The target is a rhodanese domain-containing protein from Clostridium. The site of interest is a helical surface where leucine, methionine and tyrosine side chains lie among serines, a histidine and several charged residues.

Target sequence: MSMGKISAEELRRKMDGNEKLVILDLRDEQAYREGHIEGAILISLSDISHDIEDIVQNKDETVCVYCYSGNKSARAAMMLEYLDYSNVCDLGGITNWSYDLKK

The binder is an antibody Fv, which starts as: VH: EVQLVQSGAEVKKPGSSVKVSCKASGGIFLFSIISWVRQAPGQGLEWMGVIHLLSRDINYAQKFQGRVTITADESTSTAYMELSSLRSEDTAVYYCARTPTAKGKAMSWGQGTLVTVSS VL: NFMLTQPHSVSESPGKTVTISCTRSSGSIRSSPVQWYQQRPGSAPTTVIYENNKRPSGVPDRFSGSIDSSSNSASLTISGLKTEDEADYYCQSYERSTMALVFGGGTKLTVL

Folding the sequences together gives this model.
Amino acid sequence: MSMGKISAEELRRKMDGNEKLVILDLRDEQAYREGHIEGAILISLSDISHDIEDIVQNKDETVCVYCYSGNKSARAAMMLEYLDYSNVCDLGGITNWSYDLKK
Amino acid sequence: EVQLVQSGAEVKKPGSSVKVSCKASGGIFLFSIISWVRQAPGQGLEWMGVIHLLSRDINYAQKFQGRVTITADESTSTAYMELSSLRSEDTAVYYCARTPTAKGKAMSWGQGTLVTVSS
Amino acid sequence: NFMLTQPHSVSESPGKTVTISCTRSSGSIRSSPVQWYQQRPGSAPTTVIYENNKRPSGVPDRFSGSIDSSSNSASLTISGLKTEDEADYYCQSYERSTMALVFGGGTKLTVL
């Protein structure tokens, strides 16, 4: 049960192509406000199982996750797969993101 | 269904510590929220603390802050609660309770561990 | 950061219906799901309702749960009351940010 890693280039390409996807930011609120990937939704790892089905109702939709360093995003990807989300992409840490951030 | 089996009853002296184990079987341990709850004779349920295994967050009730330590060993699917500086008022049945992190399943309770603190 | 208040005791005759209330002191009752536990003397609690209104496998359908936003409360309803339902009942919710469990004080149900 391997989670799909996604590169920053691949994610940028999906965003530029207006692909329908959801990006989840697993960091804290302060980090999110200081800069996040365009369109990312802030959600904590502890809240995913409670909130994700309200945020992403279509389980075939692409869901990309990231955190500070990659530890939390890997665990989030495992939980999302367990919840039957079929297209989960793990960017890892925001340190892998080489493009602009939004505030 | 997840089953929780706790360690056996203990008799302790004031000032000592107790460590209660809670082994889970069935389900996926990583996707667990494990709470520790106690019940003094004739009293209601009192929350002591929680560990969210997926996020690794741990929180303690203010009343027990500084005396309680909750840990878990994922390789053995076992959670632990240690209560230090025991007093007679700590005499109670101690329960572990597991809530799956995924929706759709009920909380499971361990059978309870009686801890008696007497001189 | 909130409290759950239950009546201390309720009683009712076999075959009748009883409702046990659980009122939340601050914040919305809808903010976190409510569980209900049954505890018979000398036994561990067992879940009779979870996620406001769901029954675990093996719990009879005469047990039901509900939420009422206007009174900011949850309710456990037991219809067709049986003597075996005599027990203590606890409601429980949690604070999402800390996952702290909040229990009601418990309600002793007597079946006369």
């Amino acid at each position: 049960m391997s989670m799909g890693k996604i590169s920053a280039e691949e994610l940028r390409r999906k965003m530029d192509g207006n692909e329908k996807l959801v990006i989840l930011d697993l960091r804290d609120e302060q980090a999110y406000r200081e800069g996040h990937i365009e369109g990312a939704i802030l959600i904590s790892l502890s809240d995913i199982s409670h909130d994700i089905e309200d945020i992403v109702q279509n389980k075939d939709e692409t869901v990309c996750v990231y955190c500070y360093s990659g530890n939390k995003s890997a665990r989030a990807a495992m939980m999302l797969e367990y919840l039957d989300y079929s297209n989960v992409c793990d960017l890892g840490g925001i340190t892998n993101w080489s493009y602009d951030l939004k505030k | 269904e997840v089953q929780l089996v706790q360690s056996g009853a203990e008799v302790k002296k004031p000032g000592s510590s107790v460590k209660v184990s809670c082994k889970a079987s069935g389900g996926i341990f990583l996707f667990s929220i494990i709470s520790w709850v106690r019940q003094a004779p004739g009293q209601g349920l009192e929350w002591m603390g929680v560990i969210h295994l997926l996020s690794r967050d741990i929180n303690y009730a203010q009343k027990f802050q500084g005396r309680v330590t909750i840990t878990a060993d994922e390789s053995t699917s076992t959670a632990y609660m240690e209560l230090s500086s025991l007093r007679s008022e700590d005499t109670a049945v101690y329960y572990c309770a597991r809530t799956p992190t995924a929706k759709g399943k009920a909380m499971s309770w361990g059978q309870g561990t009686l801890v008696t603190v007497s001189s | 950061n909130f409290m759950l208040t239950q009546p201390h005791s309720v009683s009712e005759s076999p075959g009748k219906t009883v409702t046990i209330s659980c009122t939340r002191s601050s914040g919305s009752i809808r903010s976190s799901p409510v569980q209900w536990y049954q505890q018979r003397p000398g036994s561990a609690p067992t879940t009779v309702i979870y996620e406001n209104n769901k029954r675990p496998s093996g719990v009879p359908d005469r047990f039901s749960g509900s939420i009422d936003s206007s009174s900011n409360s949850a309710s456990l309803t037991i219809s067709g009351l049986k003597t075996e339902d005599e027990a203590d009942y606890y409601c429980q919710s949690y604070e999402r940010s800390t996952m702290a469990l909040v229990f009601g004080g418990g309600t002793k149900l007597t079946v006369l």

Numbering is sequential along each chain and follows no antibody convention. Antibody residues are marked heavy-chain or light-chain, and unmarked residues belong to the target. All structures and binding effects are computed rather than measured, and may be mistaken. Each trial modifies the best design so far, the incumbent, and is compared with it.

The first trial makes the light-chain substitution R96H, and the predicted verdict is detrimental. The arginine, in CDR-L3, hydrogen-bonds to H50. Histidine is shorter and usually neutral, so it may lack the necessary reach or charge, but the variant cannot be placed reliably on the target.

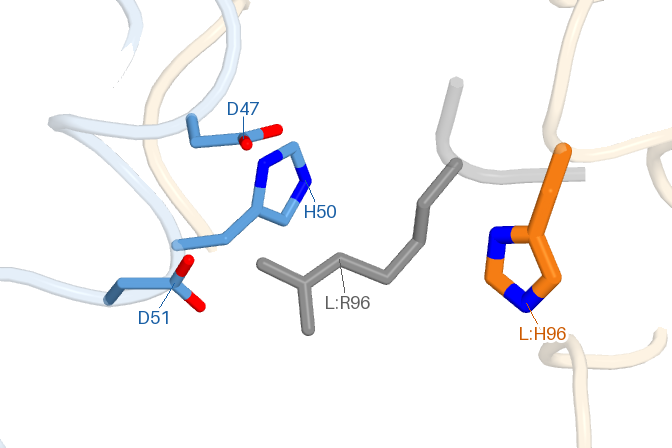
Light-chain R96H, with the old side chain in gray, the new one in orange, and target D47, H50 and D51 in blue. Dashes in these pictures mark polar contacts in a single prediction; the description keeps to bonds found in a majority of the models.

The light-chain R96F variant is predicted to bind much less tightly than the incumbent. A phenyl ring cannot reproduce the hydrogen bond to H50, and again no dependable binding geometry emerges. Neither ring appears able to stand in for a long, charged donor.

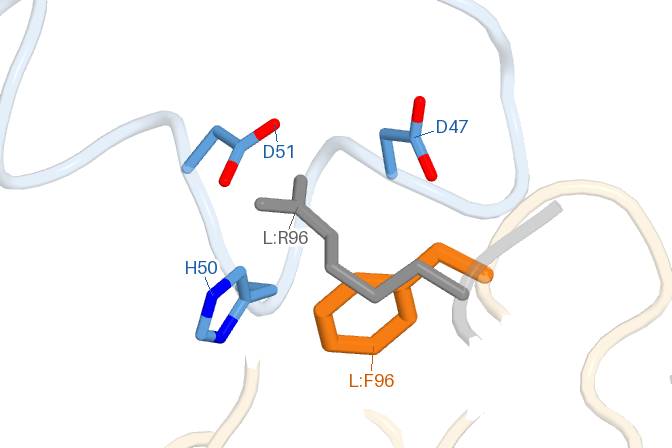
Light-chain R96F beside target D47, H50 and D51.

Heavy-chain L54I makes predicted binding much weaker. This CDR-H2 leucine rests against L45, R75 and M79 and forms a backbone hydrogen bond to R75. The variant's contacts are uncertain, but isoleucine keeps the size and hydrophobicity while branching nearer the backbone, which suggests that shape matters here.

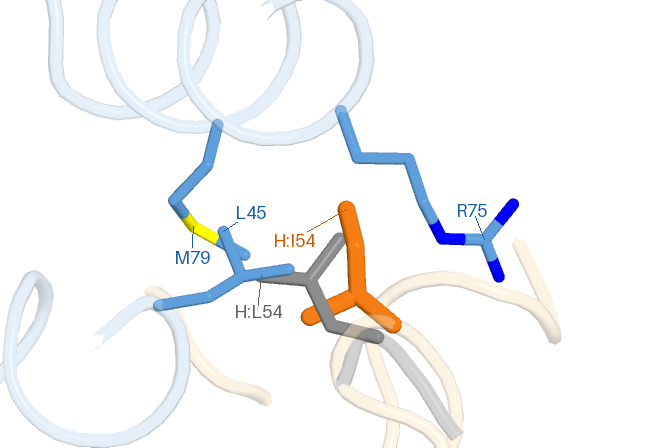
Heavy-chain L54I with target L45, R75 and M79.

For heavy-chain S55T, the computed effect is detrimental. The serine, also in CDR-H2, fits against L45 and S46. Threonine retains the hydroxyl and adds a methyl group that may crowd this spot, although the complex is too uncertain to show it. The starting design remains the incumbent.

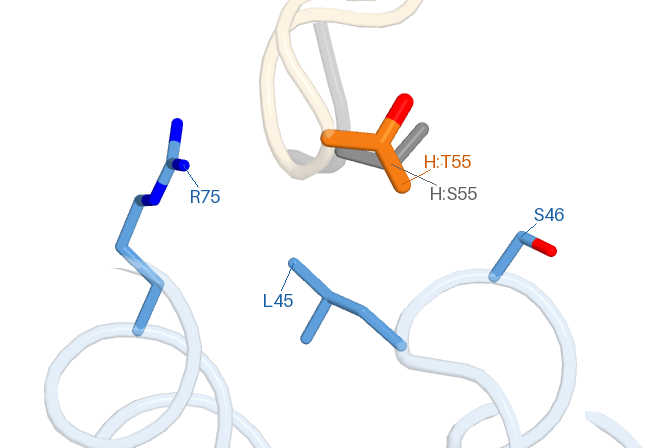
Heavy-chain S55T near target L45, S46 and R75.

The heavy-chain T101L variant is predicted to bind far more tightly than the incumbent. Threonine at this CDR-H3 position makes a backbone hydrogen bond to S49, whereas leucine lies against M79. Heavy-chain K103 also loses its packing on H50 and its hydrogen bond to that residue's backbone. Covering the nonpolar methionine plausibly outweighs these losses, and the variant becomes the incumbent.

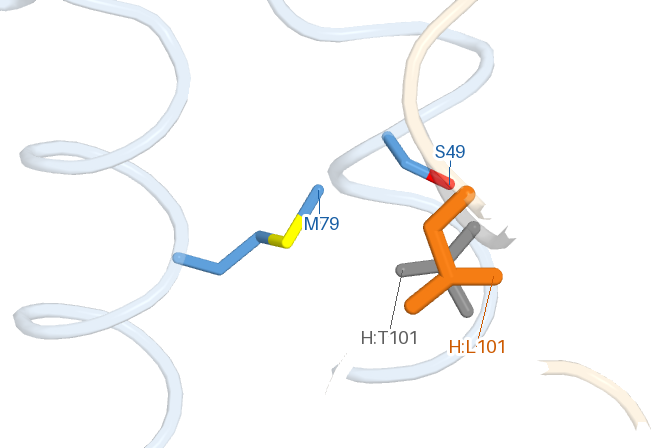
Heavy-chain T101L with target S49 and M79.

Heavy-chain F31V weakens modelled binding. The CDR-H1 phenylalanine spans M78, M79 and Y82, while the smaller valine reaches only the latter two. Contacts appear elsewhere: heavy-chain L30 meets R75, heavy-chain L53 forms a backbone hydrogen bond to it, and heavy-chain A102 meets Y82. They apparently do not repay the loss of the ring.

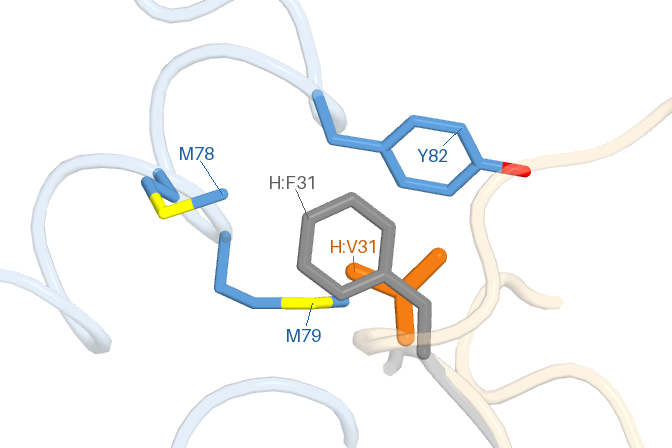
Heavy-chain F31V with target M78, M79 and Y82.

The prediction for heavy-chain F31L is strongly detrimental. Leucine likewise keeps M79 and Y82 and gives up M78. Heavy-chain L101 gains a backbone hydrogen bond to S49, and heavy-chain K103 recovers its contacts with H50. Both aliphatic replacements suggest that a broad aromatic face suits the methionines better, though the contacts do not explain why leucine costs more than valine.

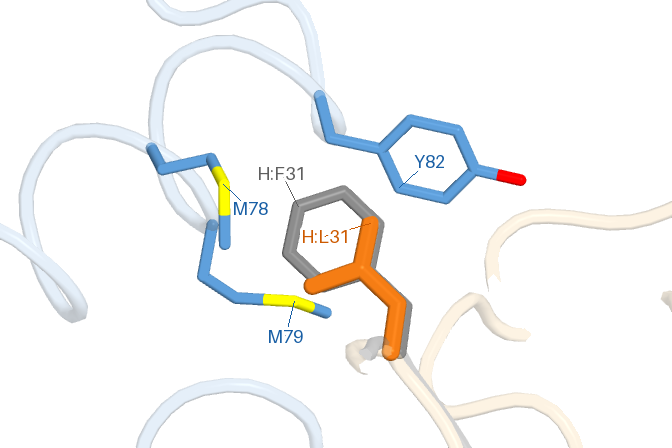
Heavy-chain F31L with target M78, M79 and Y82.

A variant combining heavy-chain F31L, L54V and S55T with light-chain R96Y is expected to bind much less tightly than the incumbent. In the incumbent, light-chain R96 now forms salt bridges with D47 and D51 as well as touching and hydrogen-bonding to H50. Tyrosine cannot supply that charge, and the heavy-chain substitutions alter residues that cover the methionines and L45. The variant has no reliable placement, and the loss cannot be assigned to any one substitution.

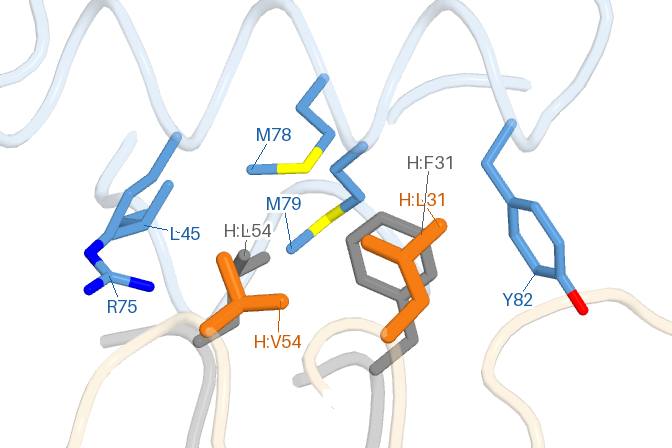
Heavy-chain L54V and F31L with target L45, R75, M78, M79 and Y82.

Heavy-chain H52A makes computed binding much weaker. The CDR-H2 histidine leans on S46, whereas alanine keeps no lasting contact with the target. Removing the ring probably leaves a gap at the interface.

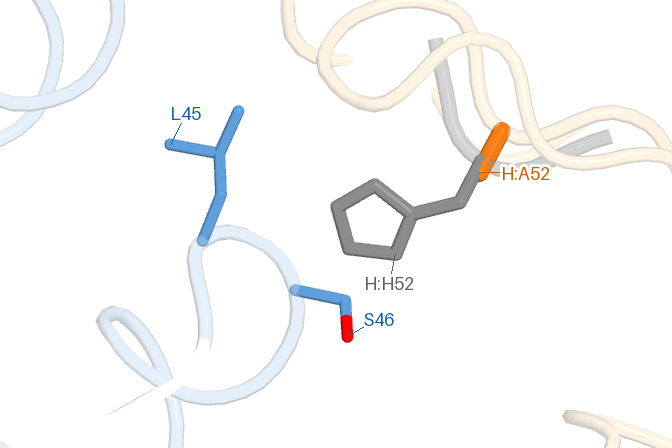
Heavy-chain H52A near target L45 and S46.

Heavy-chain L30I is predicted to be beneficial. This CDR-H1 side chain changes partners from M78 to R75, and heavy-chain L53 gains a backbone hydrogen bond to R75. Isoleucine may seat the loops better around the arginine, whose long stem offers nonpolar surface. Similar contacts accompany heavy-chain F31V, but here the phenylalanine is retained. The substitution joins heavy-chain T101L in the incumbent.

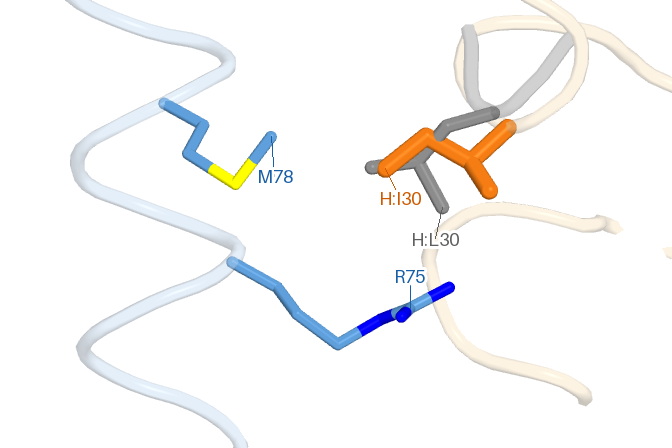
Heavy-chain L30I with target R75 and M78.

The heavy-chain F31Y variant binds much less tightly than the incumbent in the model. Tyrosine keeps Y82 but loses both M78 and M79, perhaps because its hydroxyl is hard to bury there. Heavy-chain R56, A102 and K103 gain contact with R75, Y82 and H50, respectively. Meanwhile, heavy-chain L54 leaves L45, heavy-chain L53 loses its bond to R75, and heavy-chain H52 loses a hydrogen bond that it makes to the S46 backbone in the incumbent.

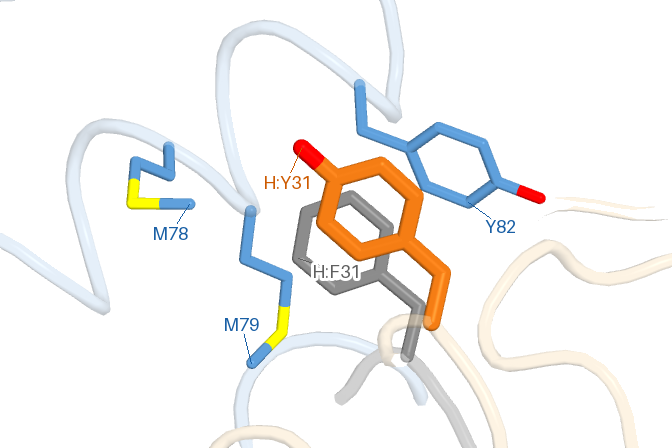
Heavy-chain F31Y with target M78, M79 and Y82.

Heavy-chain M107I together with light-chain S32N, E95D and L101V makes predicted binding stronger. The first lies in CDR-H3, the second in CDR-L1 and the others in CDR-L3. None touches the target consistently before or after, so contacts do not explain the gain. An effect on loop shape is possible, but no single substitution can be credited. All four pass into the incumbent.

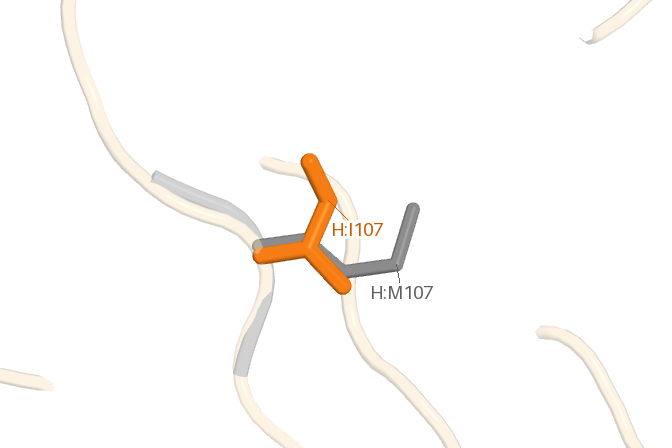
Heavy-chain M107I, with no target residue near enough to be drawn.

For the combination of heavy-chain I30V, F31Y, L54Y and L101V, the computed verdict is strongly detrimental. In the incumbent, heavy-chain I30 only grazes R75 and M78, but the other three residues all converge on M79. Changing them together may spoil the fit around that methionine, although the variant's geometry is unresolved and the individual effects cannot be separated.

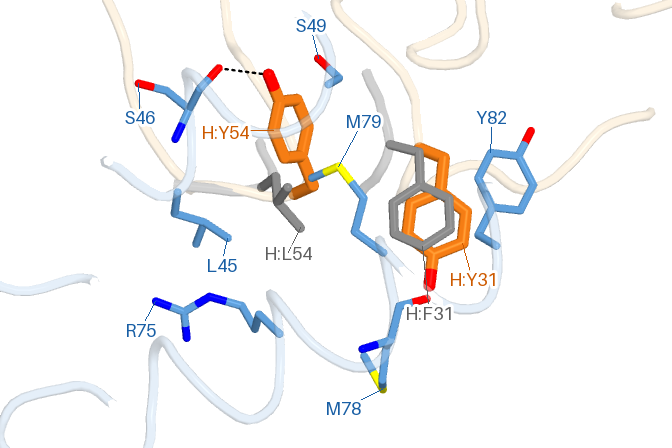
Heavy-chain L54Y and F31Y with target L45, S46, S49, R75, M78, M79 and Y82.

The heavy-chain S55D variant is predicted to bind far less tightly than the incumbent. Aspartate keeps the serine's contact with L45 but not with S46, and heavy-chain H52 loses its hydrogen bond to the S46 backbone. Together with the threonine result, this suggests limited room, and a charge beside leucine may add to the cost.

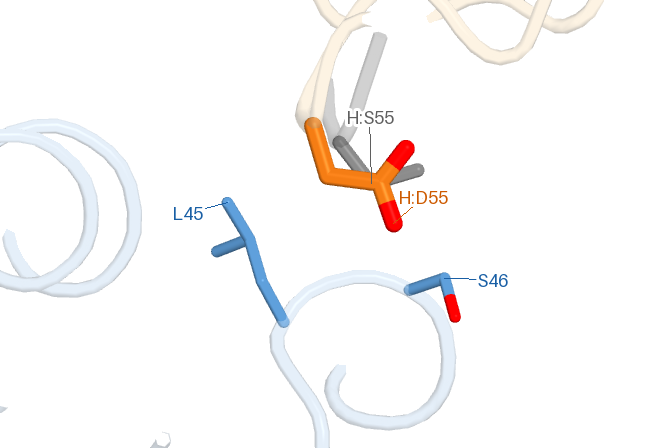
Heavy-chain S55D beside target L45 and S46.

Heavy-chain L101Q greatly weakens predicted binding. Glutamine still touches M79 and adds hydrogen bonds to the S46 backbone and to S49, the latter through both side chain and backbone. Heavy-chain I30 and K103 gain contact with R75 and H50, respectively, but heavy-chain H52 loses both its packing and its hydrogen bond at S46. As with threonine, polar bonding here seems a poor exchange for leucine's nonpolar fit.

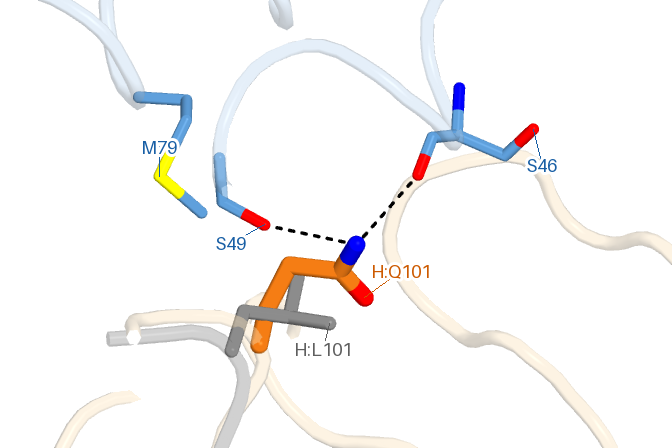
Heavy-chain L101Q with target S46, S49 and M79.

The best design overall carries heavy-chain L30I, T101L and M107I with light-chain S32N, E95D and L101V. It is predicted to bind far better than the start, and its interface is modelled with confidence.

Its sequence is: VH: EVQLVQSGAEVKKPGSSVKVSCKASGGIFIFSIISWVRQAPGQGLEWMGVIHLLSRDINYAQKFQGRVTITADESTSTAYMELSSLRSEDTAVYYCARTPLAKGKAISWGQGTLVTVSS VL: NFMLTQPHSVSESPGKTVTISCTRSSGSIRSNPVQWYQQRPGSAPTTVIYENNKRPSGVPDRFSGSIDSSSNSASLTISGLKTEDEADYYCQSYDRSTMAVVFGGGTKLTVL

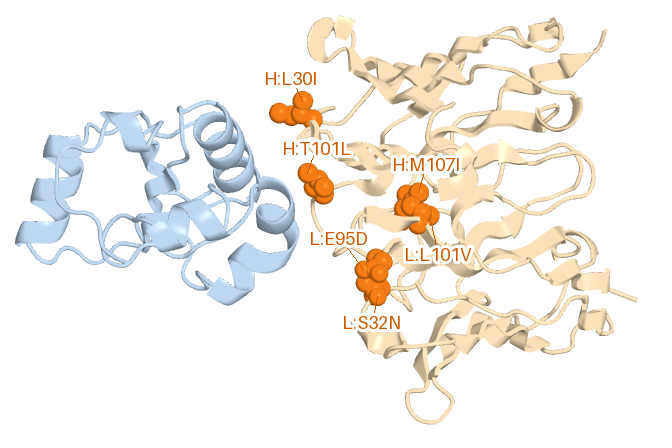
The whole final complex, with the target in pale blue, the binder in pale orange, and side chains that differ from the start as orange spheres.

The predictions favor a binder that surrounds M79 with closely fitted nonpolar side chains: phenylalanine at heavy-chain 31, which also covers M78 and Y82, and leucines at heavy-chain 54 and 101. At the margins, heavy-chain I28 contacts Y82, and isoleucine is preferred to leucine at heavy-chain 30. Near S46, they favor histidine at heavy-chain 52 and a small serine at heavy-chain 55. Arginine at light-chain 96 complements D47, H50 and D51, while R75 is held by backbone hydrogen bonds with heavy-chain L53 and L54 and a salt bridge with heavy-chain E74 in the framework.

They disfavor aliphatic replacements or an added hydroxyl at heavy-chain 31, a shortened side chain at heavy-chain 52, branching near the backbone at heavy-chain 54, added bulk or negative charge at heavy-chain 55, and rings at light-chain 96. Polar side chains at heavy-chain 101 are also disfavored, even when they bring additional hydrogen bonds.